Side-chain substitutions in a minibinder against tRNA-dihydrouridine(20/20a) synthase

The target is tRNA-dihydrouridine(20/20a) synthase.

Target sequence: MMDWTDRHCRVFHRAITREALLYTEMVTAPAIVHGDRDRLLGFDPVEHPVALQLGGADPTQLARATKIAAEYGYDEINLNCGCPSDRVQSGAFGAVLMETPDLVADCVAAMMSASPVEVTVKCRIGVDDQVPAEILPRFLETVSAGGVRRFSIHARKAWLQGLSPKENRDIPPLDYPLVFEMKKAFPELHISINGGITTLDQAEEMLAGGLDGVMIGRAAYQTPFDALSEVDERLFGAGPGPTAAEVIERMRPYIAAHLEAGGRLHQITRHMLGLFAGKPGARGWRRVLSEGASKDGAGLQLLDQALEQVDEARFQTV

Starting binder: MSDDDSIRLERVTRSSDGIIRYTLSAIVDGERWRIILRQKGDELTVYTHNEERRSQFRKKRILII

In silico complex, binder last:
């Protein structure tokens, strides 16, 4: 689950949209302080603008991790206060931090002191038996006093027990009205909305309603072309987005360099399976890549074989 | 030294754990700083950052993936 938005996925998303801000998967502060920093923090310059998402609950460790990460050139450092996974809960960070806003304020103040770039927070509307209308305003007020001015709010509660991470993405009801009320209550904060947003029409509605940003999660992974190909034009007034064929052509040199360096095709193409979702040939595209990409010697020839299933010349003329 | 240097107390918050946070703004040599004094009993911790560091994303519409 947490391996969805690795550097290869982010390079693929960057082949579709220049304007989107890319978040890393969550990296823990202890892992950065004690682990292999180049493996954890390295990214391709094409990924810019890119934000590092940190997990942790100790202000000192978070500040140290932030200072180390700043050497890698991230555009933003984000603190995760929304992940409900069991592994994250045993470390006492992620969504459980919604129970301790004063600790979060200490964490972000420490991170801000160590960071050359903006520090932001991603959160939920509450956890367990918390009343979202009561806790979320207190969370925003308390945490923003620590220096944070930008929040991304997943518009669901998290249940720390009894729901899997997948279930926590689907089962708790969405409360979009509450997020809009937070923008009214805190007009000086930059507020993005997350949860259940799968189309650019929905994203445009959220922005027209007064929110400052939108976060698209699962749909950007599962149906990336439909979710993202019009972002630059429709949301940012930039030039037209790429065709799916142009996305593949942008990915070829990246894939070639990866294979040349001893990498495996599967490590990249597993993120591209949804490129043709809902289009003629999509099943064939997924099948060819899924069955062939892990085999010894798999390379750009497999990508060409998968593309043959989809070839735009095979669409029927009306 | 700047004649316009200043410090203002902006807010005081206190947690149920007895921690008191003093949020100050300061102008030092024409630049705005945020100072947070975290008091826990006899223990005082100080966090500071320069508010002139602003992300371009705060001023613009954002789409996050």
């Amino acid at each position: 689950m947490m391996d969805w938005t690795d550097r290869h996925c982010r390079v693929f998303h960057r082949a579709i949209t220049r304007e989107a801000l890319l978040y890393t998967e969550m990296v823990t502060a202890p892992a950065i302080v004690h682990g292999d920093r180049d493996r954890l923090l390295g990214f391709d310059p094409v990924e810019h603008p890119v934000a590092l998402q940190l997990g942790g609950a100790d202000p000192t460790q978070l500040a140290r991790a932030t200072k180390i990460a700043a050497e890698y050139g991230y555009d933003e450092i984000n603190l995760n206060c929304g992940c409900p996974s069991d592994r994250v809960q045993s470390g006492a960070f992620g969504a459980v931090l919604m129970e301790t806003p004063d600790l979060v304020a200490d964490c972000v103040a420490a991170m801000m002191s160590a960071s050359p770039v903006e520090v932001t927070v991603k959160c939920r509307i509450g956890v367990d038996d918390q009343v979202p209308a009561e806790i979320l305003p207190r969370f925003l007020e308390t945490v923003s006093a620590g220096g944070v001015r930008r929040f991304s709010i997943h518009a669901r509660k998290a249940w720390l027990q009894g729901l899997s991470p997948k279930e926590n993405r689907d089962i708790p009801p969405l409360d979009y009205p509450l997020v809009f009320e937070m923008k009214k209550a805190f007009p000086e904060l930059h507020i993005s909305i997350n949860g259940g947003i799968t189309t650019l029409d929905q994203a445009e509605e959220m922005l027209a309603g007064g929110l400052d940003g939108v976060m698209i999660g699962r749909a950007a992974y599962q149906t990336p072309f439909d979710a993202l190909s019009e972002v630059d034009e429709r949301l940012f007034g930039a030039g037209p987005g790429p065709t799916a064929a142009e996305v593949i052509e942008r990915m070829r040199p990246y894939i070639a360099a990866h294979l040349e360096a001893g990498g495996r095709l599967h490590q990249i193409t597993r993120h591209m399976l949804g490129l043709f979702a809902g289009k003629p040939g999509a099943r064939g595209w997924r099948r060819v890549l899924s069955e062939g990409a892990s085999k010894d010697g798999a390379g750009l020839q497999l990508l060409d074989q998968a593309l043959e299933q989809v070839d735009e010349a095979r669409f029927q003329t009306v | 030294m700047s004649d316009d240097d200043s410090i203002r107390l902006e807010r005081v918050t206190r947690s149920s754990d007895g921690i008191i946070r003093y949020t100050l703004s300061a102008i030092v040599d024409g630049e705005r700083w945020r100072i947070i004094l975290r008091q826990k009993g006899d223990e005082l911790t100080v966090y500071t950052h320069n508010e002139e560091r602003r992300s371009q994303f705060r001023k613009k519409r954002i789409l996050i993936i």

All structures and outcomes here come from computing and scoring models of the complex, not from measurement.

1. T23Q with I62Q raises predicted affinity sharply. On binder strand 2, Q23 rests against target A145, which threonine only grazed. On strand 5, Q62 gives up packing against target L21 and R150 but keeps its backbone hydrogen bonds. Binder R11, T13 and S15 also gain contacts, so a closer fit around the target helices may explain the gain. This mutant becomes the current lead.

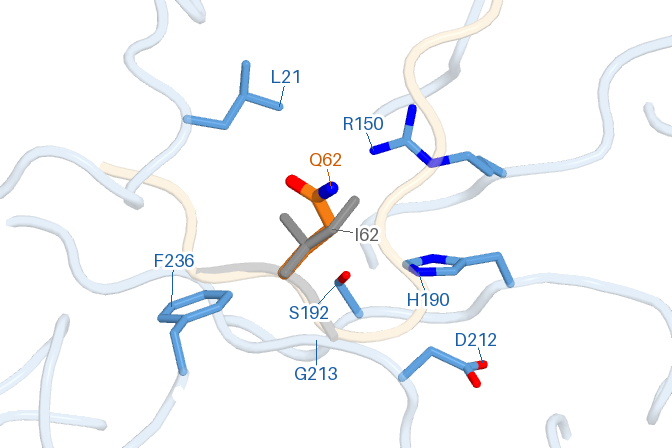
I62Q near target L21, R150 and H190, with the old side chain gray, the new one orange and target residues blue. These views use one predicted model apiece and draw its polar contacts as dashes; the discussion ignores those that don't recur across predictions.

2. R34Q with Y47I is inferior by the score. On strand 3, Q34 removes a positive charge near target R149 and touches target G147. On strand 4, tyrosine covered target A109 and A110, whereas isoleucine reaches only the first. The lost coverage may outweigh any relief from repulsion, and the current lead stays.

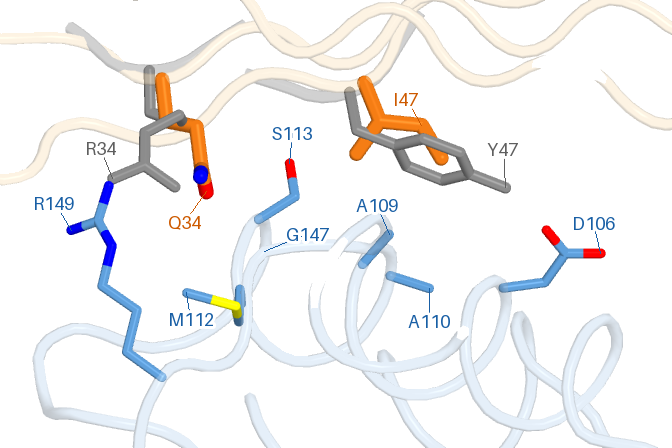
Y47I and R34Q with target A109, A110, G147 and R149.

3. With R21D and L63V, predicted affinity falls steeply. In the current lead, R21 on strand 2 forms salt bridges with target D102 and D106, while L63 on strand 5 lies among hydrophobic side chains. The mutant cannot be placed reliably and is dropped. Repulsion between the new aspartate and the two target acids is a plausible cause.

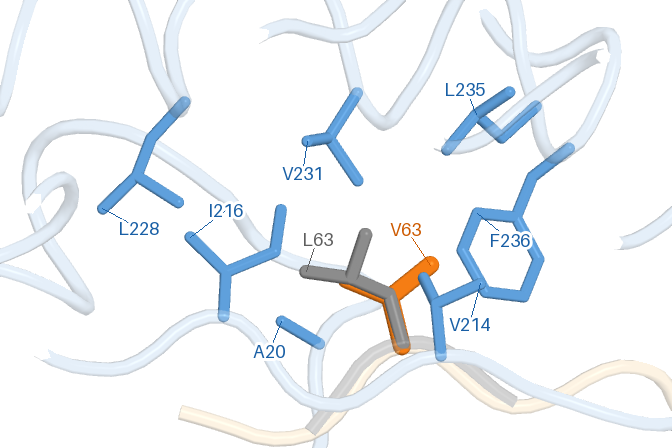
L63V among target I216, V231, L235 and F236.

4. The E51V, S55G mutant is superior by the score. Both positions lie in a binder loop. V51 forfeits a salt bridge to target R149, and neither serine nor glycine at 55 holds a lasting contact, so the contacts do not explain the gain. Both substitutions join the current lead.

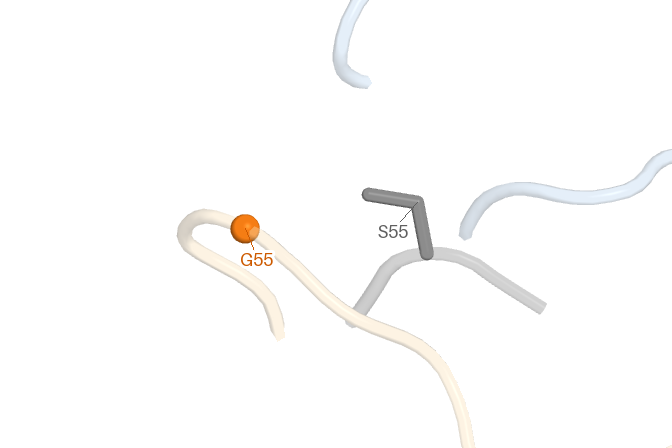
S55G, with the old binder overlaid on the new pose and no target residue near enough to draw.

5. T48P and F57R bring a large fall in predicted affinity and are discarded. T48 on strand 4 made a backbone hydrogen bond to target S113. Proline, which lacks an amide hydrogen and constrains the backbone, loses it. In the loop, R57 abandons the phenylalanine's packing against target D75, E76 and V117. The binder shifts, and its strand 1 loses contacts too.

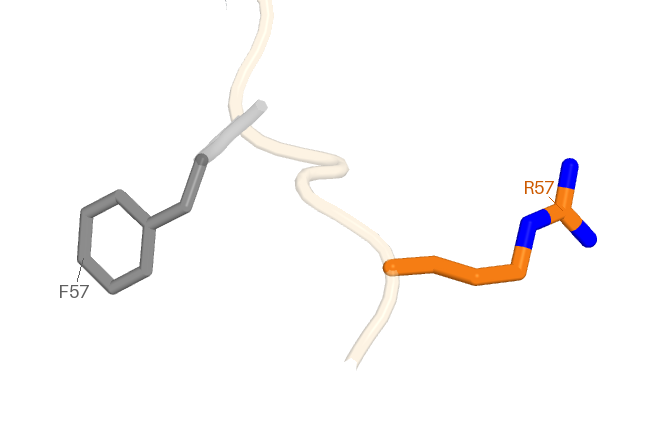
F57R, with the old binder overlaid on the new pose and no target residue within drawing range.

6. R21V with R61Q is far inferior to the current lead by the score. Valine cannot reproduce the salt bridges to target D102 and D106. Glutamine is shorter than the binder's loop residue R61, which lay against target L207, L235 and F236. No dependable pose emerges, and either substitution could be responsible.

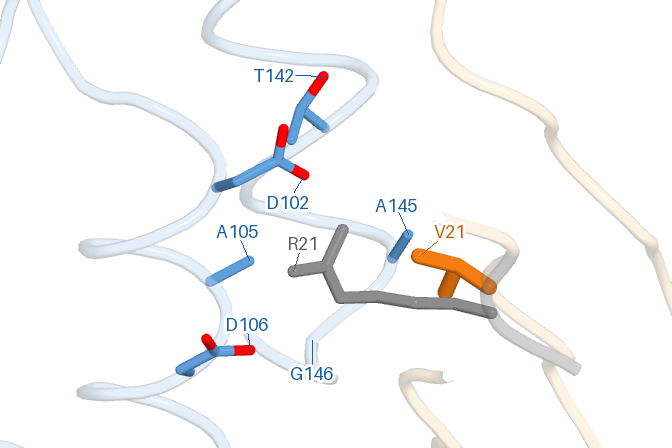
R21V, overlaid on the earlier design's pose, near target D102, A105 and D106.

7. Predicted affinity falls a long way with R21K and Q23H, so neither is kept. K21 still touches target A145 but loses both salt bridges. Its strand neighbor H23 keeps a hydrogen bond to the backbone of target A145 and loses the one to target S144. Positive charge alone may be insufficient at binder position 21, where arginine's broad tip can engage two acids.

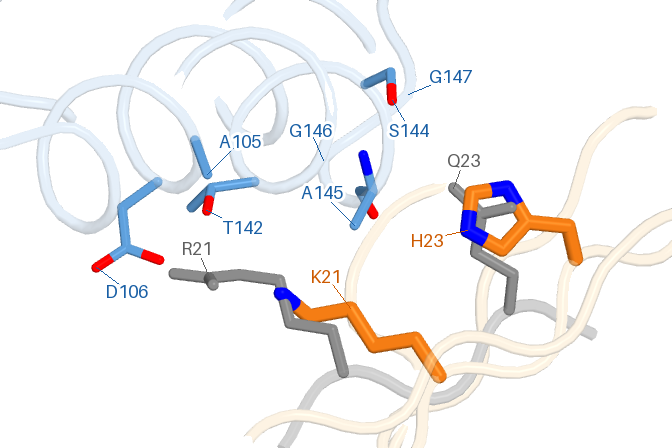
R21K and Q23H beside target D106, S144 and A145.

8. F57V with I64V leaves predicted affinity about unchanged. V57 finds loop contacts with target P49 and D75. On strand 5, V64 retains its backbone hydrogen bonds and its packing against target Y23 and M215, and adds target L21. Smaller hydrophobic residues appear adequate here, but the current lead stands.

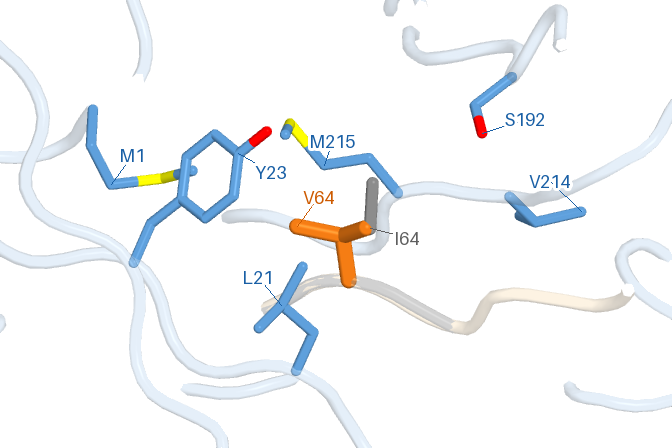
I64V among target L21, Y23 and M215.

9. K59N and L63M together are roughly level with the current lead by the score. The binder loop loses its salt bridge from K59 to target E19, while M63 keeps leucine's contacts and adds target A20 and V214. The effects may be small or may cancel. Neither substitution is carried forward.

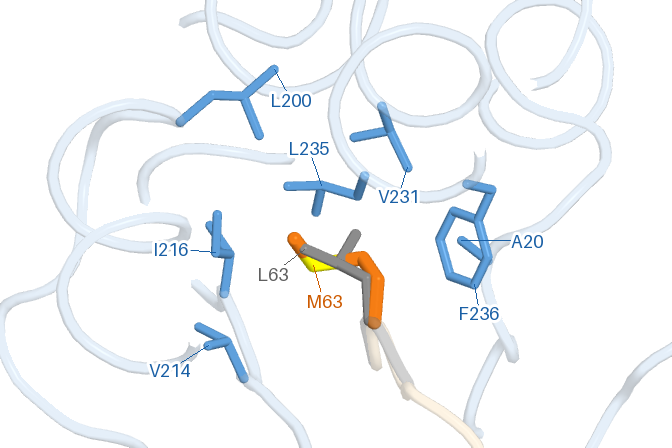
L63M with target A20, V214, I216 and F236.

10. I36N with I64L lowers predicted affinity greatly and is set aside. I36 on strand 3 lay against target G146, a close approach that polar asparagine may suit poorly. Leucine at 64 remains hydrophobic but lacks the strand-favoring beta branch shared by isoleucine and valine. Without a trustworthy pose, both explanations remain tentative.

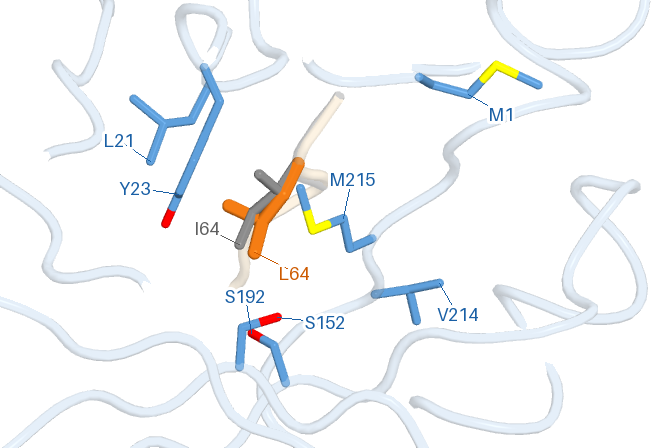
I64L near target L21, Y23 and M215.

11. By the score, R11M with Y47D is far inferior, and the current lead holds. R11 on strand 1 hydrogen-bonded to target S144 and the backbone of target E141, which methionine's side chain cannot mimic. D47 loses tyrosine's hold on target A109 and A110, a nonpolar patch that probably disfavors charge. The binder moves, leaving M11 against target G73.

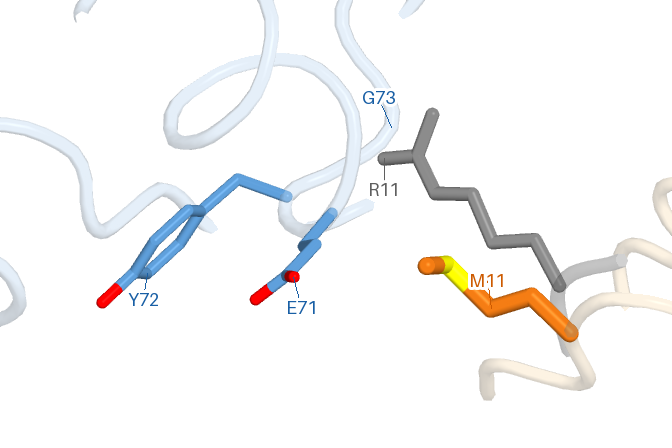
R11M near target E71, Y72 and G73, with the old binder overlaid on the new pose.

12. Predicted affinity holds about steady with F57E and L63V, which are not adopted. E57 has no persistent contact, though binder R53 gains contacts with target S115 and P116. V63 stays in the hydrophobic pocket, its backbone still bonded to target L21. This tolerance suggests that R21D drove the fall in mutant 3, and points more weakly to T48P in mutant 5.

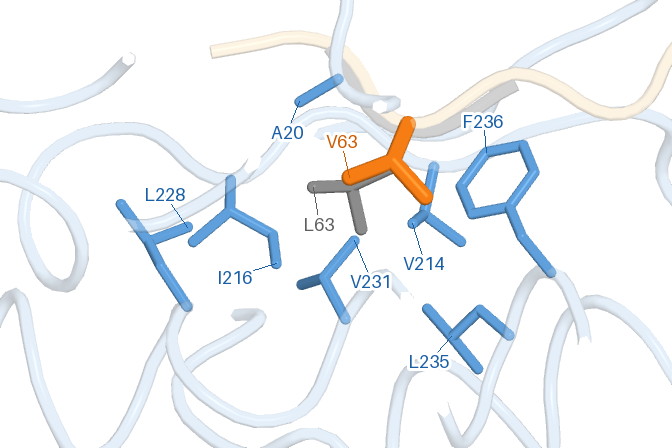
L63V beside target A20, V214, V231 and L235.

13. Q56N with I64V is comparable by the score, so the current lead remains. The shorter N56 leaves target P49 and only brushes target E118, and binder K59 loses its salt bridge. V64 behaves as before. These loop contacts seem to contribute little.

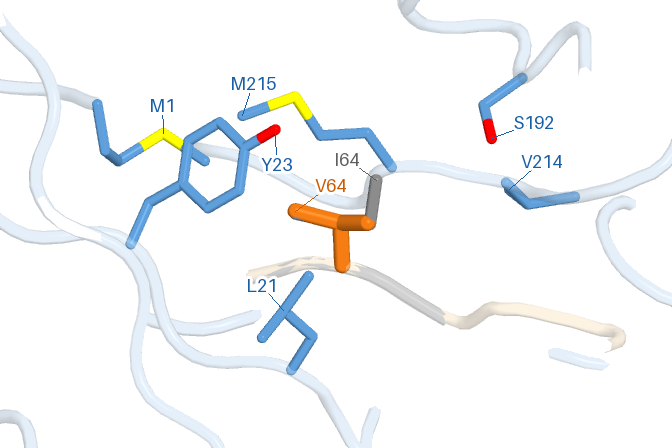
I64V with target Y23, V214 and M215.

14. H49F and Q62Y cut predicted affinity heavily and are rejected. On strand 4, F49 loses histidine's contact with target M112. Y62 keeps the backbone pairing and packs against target L21 and R150, but lacks the hydrogen bond that Q62 makes to that arginine in the current lead. Binder R11 and S15 also lose contacts, hinting that one or both larger rings disturb the overall fit.

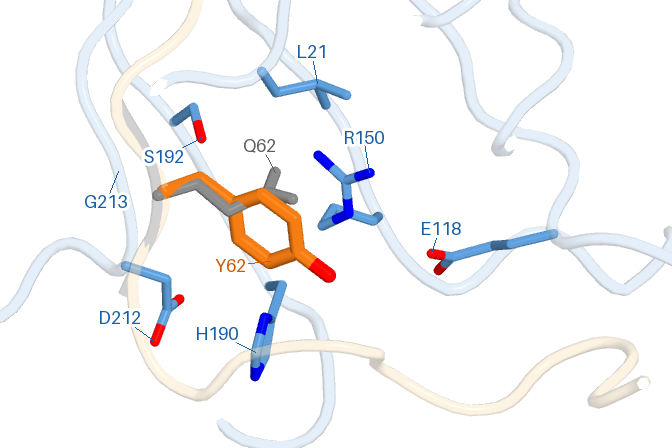
Q62Y near target L21, R150 and H190.

15. The R21K, R38K mutant is far inferior to the current lead by the score. K21 again fails to bridge to target D102 and D106, and K38 on strand 3 loses its own salt bridge to target D106. Since charge is conserved, arginine's reach and hydrogen-bonding geometry probably matter at one or both positions.

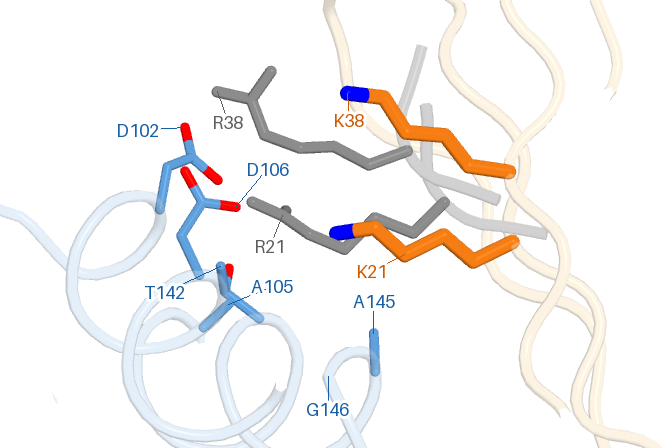
R21K and R38K with target D102, D106 and A145.

16. With R21N and R53N, predicted affinity falls sharply. Short, neutral asparagine cannot replace the salt bridges of binder R21, and it has less reach than loop residue R53, which touched target E118. The mutant's placement is too uncertain to read contacts from, though the earlier results make position 21 the likelier cause.

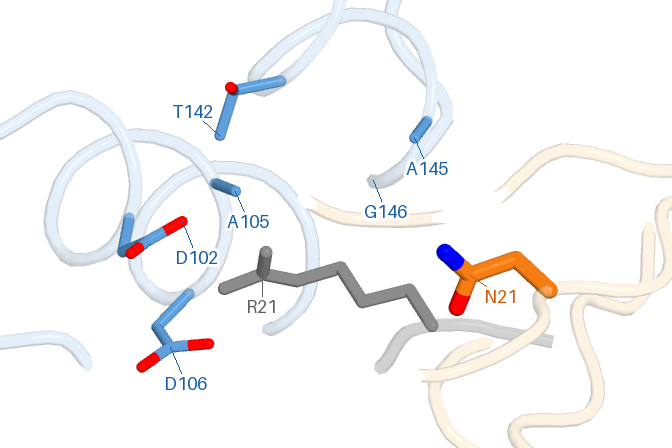
R21N beside target D102, A105 and D106.

The best design overall is mutant 4, carrying T23Q, E51V, S55G and I62Q. It is far superior to the start by the score, and its interface is predicted with confidence.

Final binder: MSDDDSIRLERVTRSSDGIIRYQLSAIVDGERWRIILRQKGDELTVYTHNVERRGQFRKKRQLII

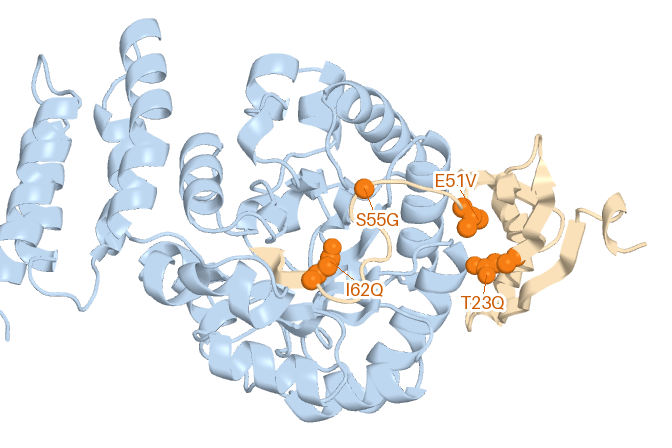
The final complex, with the target pale blue, the binder pale orange and side chains that differ from the start as orange spheres.

The predictions favor a binder that holds two regions of this target. Along the helices, they favor arginines at binder positions 21 and 38 facing the acidic patch of target D102 and D106. Every mutant replacing R21 fares far worse, even with lysine, although each carries a second substitution. Nearby, they favor hydrogen-bonding side chains at binder 11 and 23, hydrophobic I36, the broad ring of Y47, and T48 and H49 left intact.

In the second region, binder residues 62 to 65 pair backbone to backbone with target strands. The predictions favor glutamine at 62 followed by hydrophobic side chains: leucine, methionine or valine at 63, isoleucine or valine at 64, and the unvaried isoleucine at 65. Binder loop positions 56, 57 and 59 appear more forgiving. With the caution that all substitutions come in pairs, the predictions argue against proline in strand 4, short polar residues at 36 and 47, larger rings at 49 and 62, and losing the arginines that face the helices.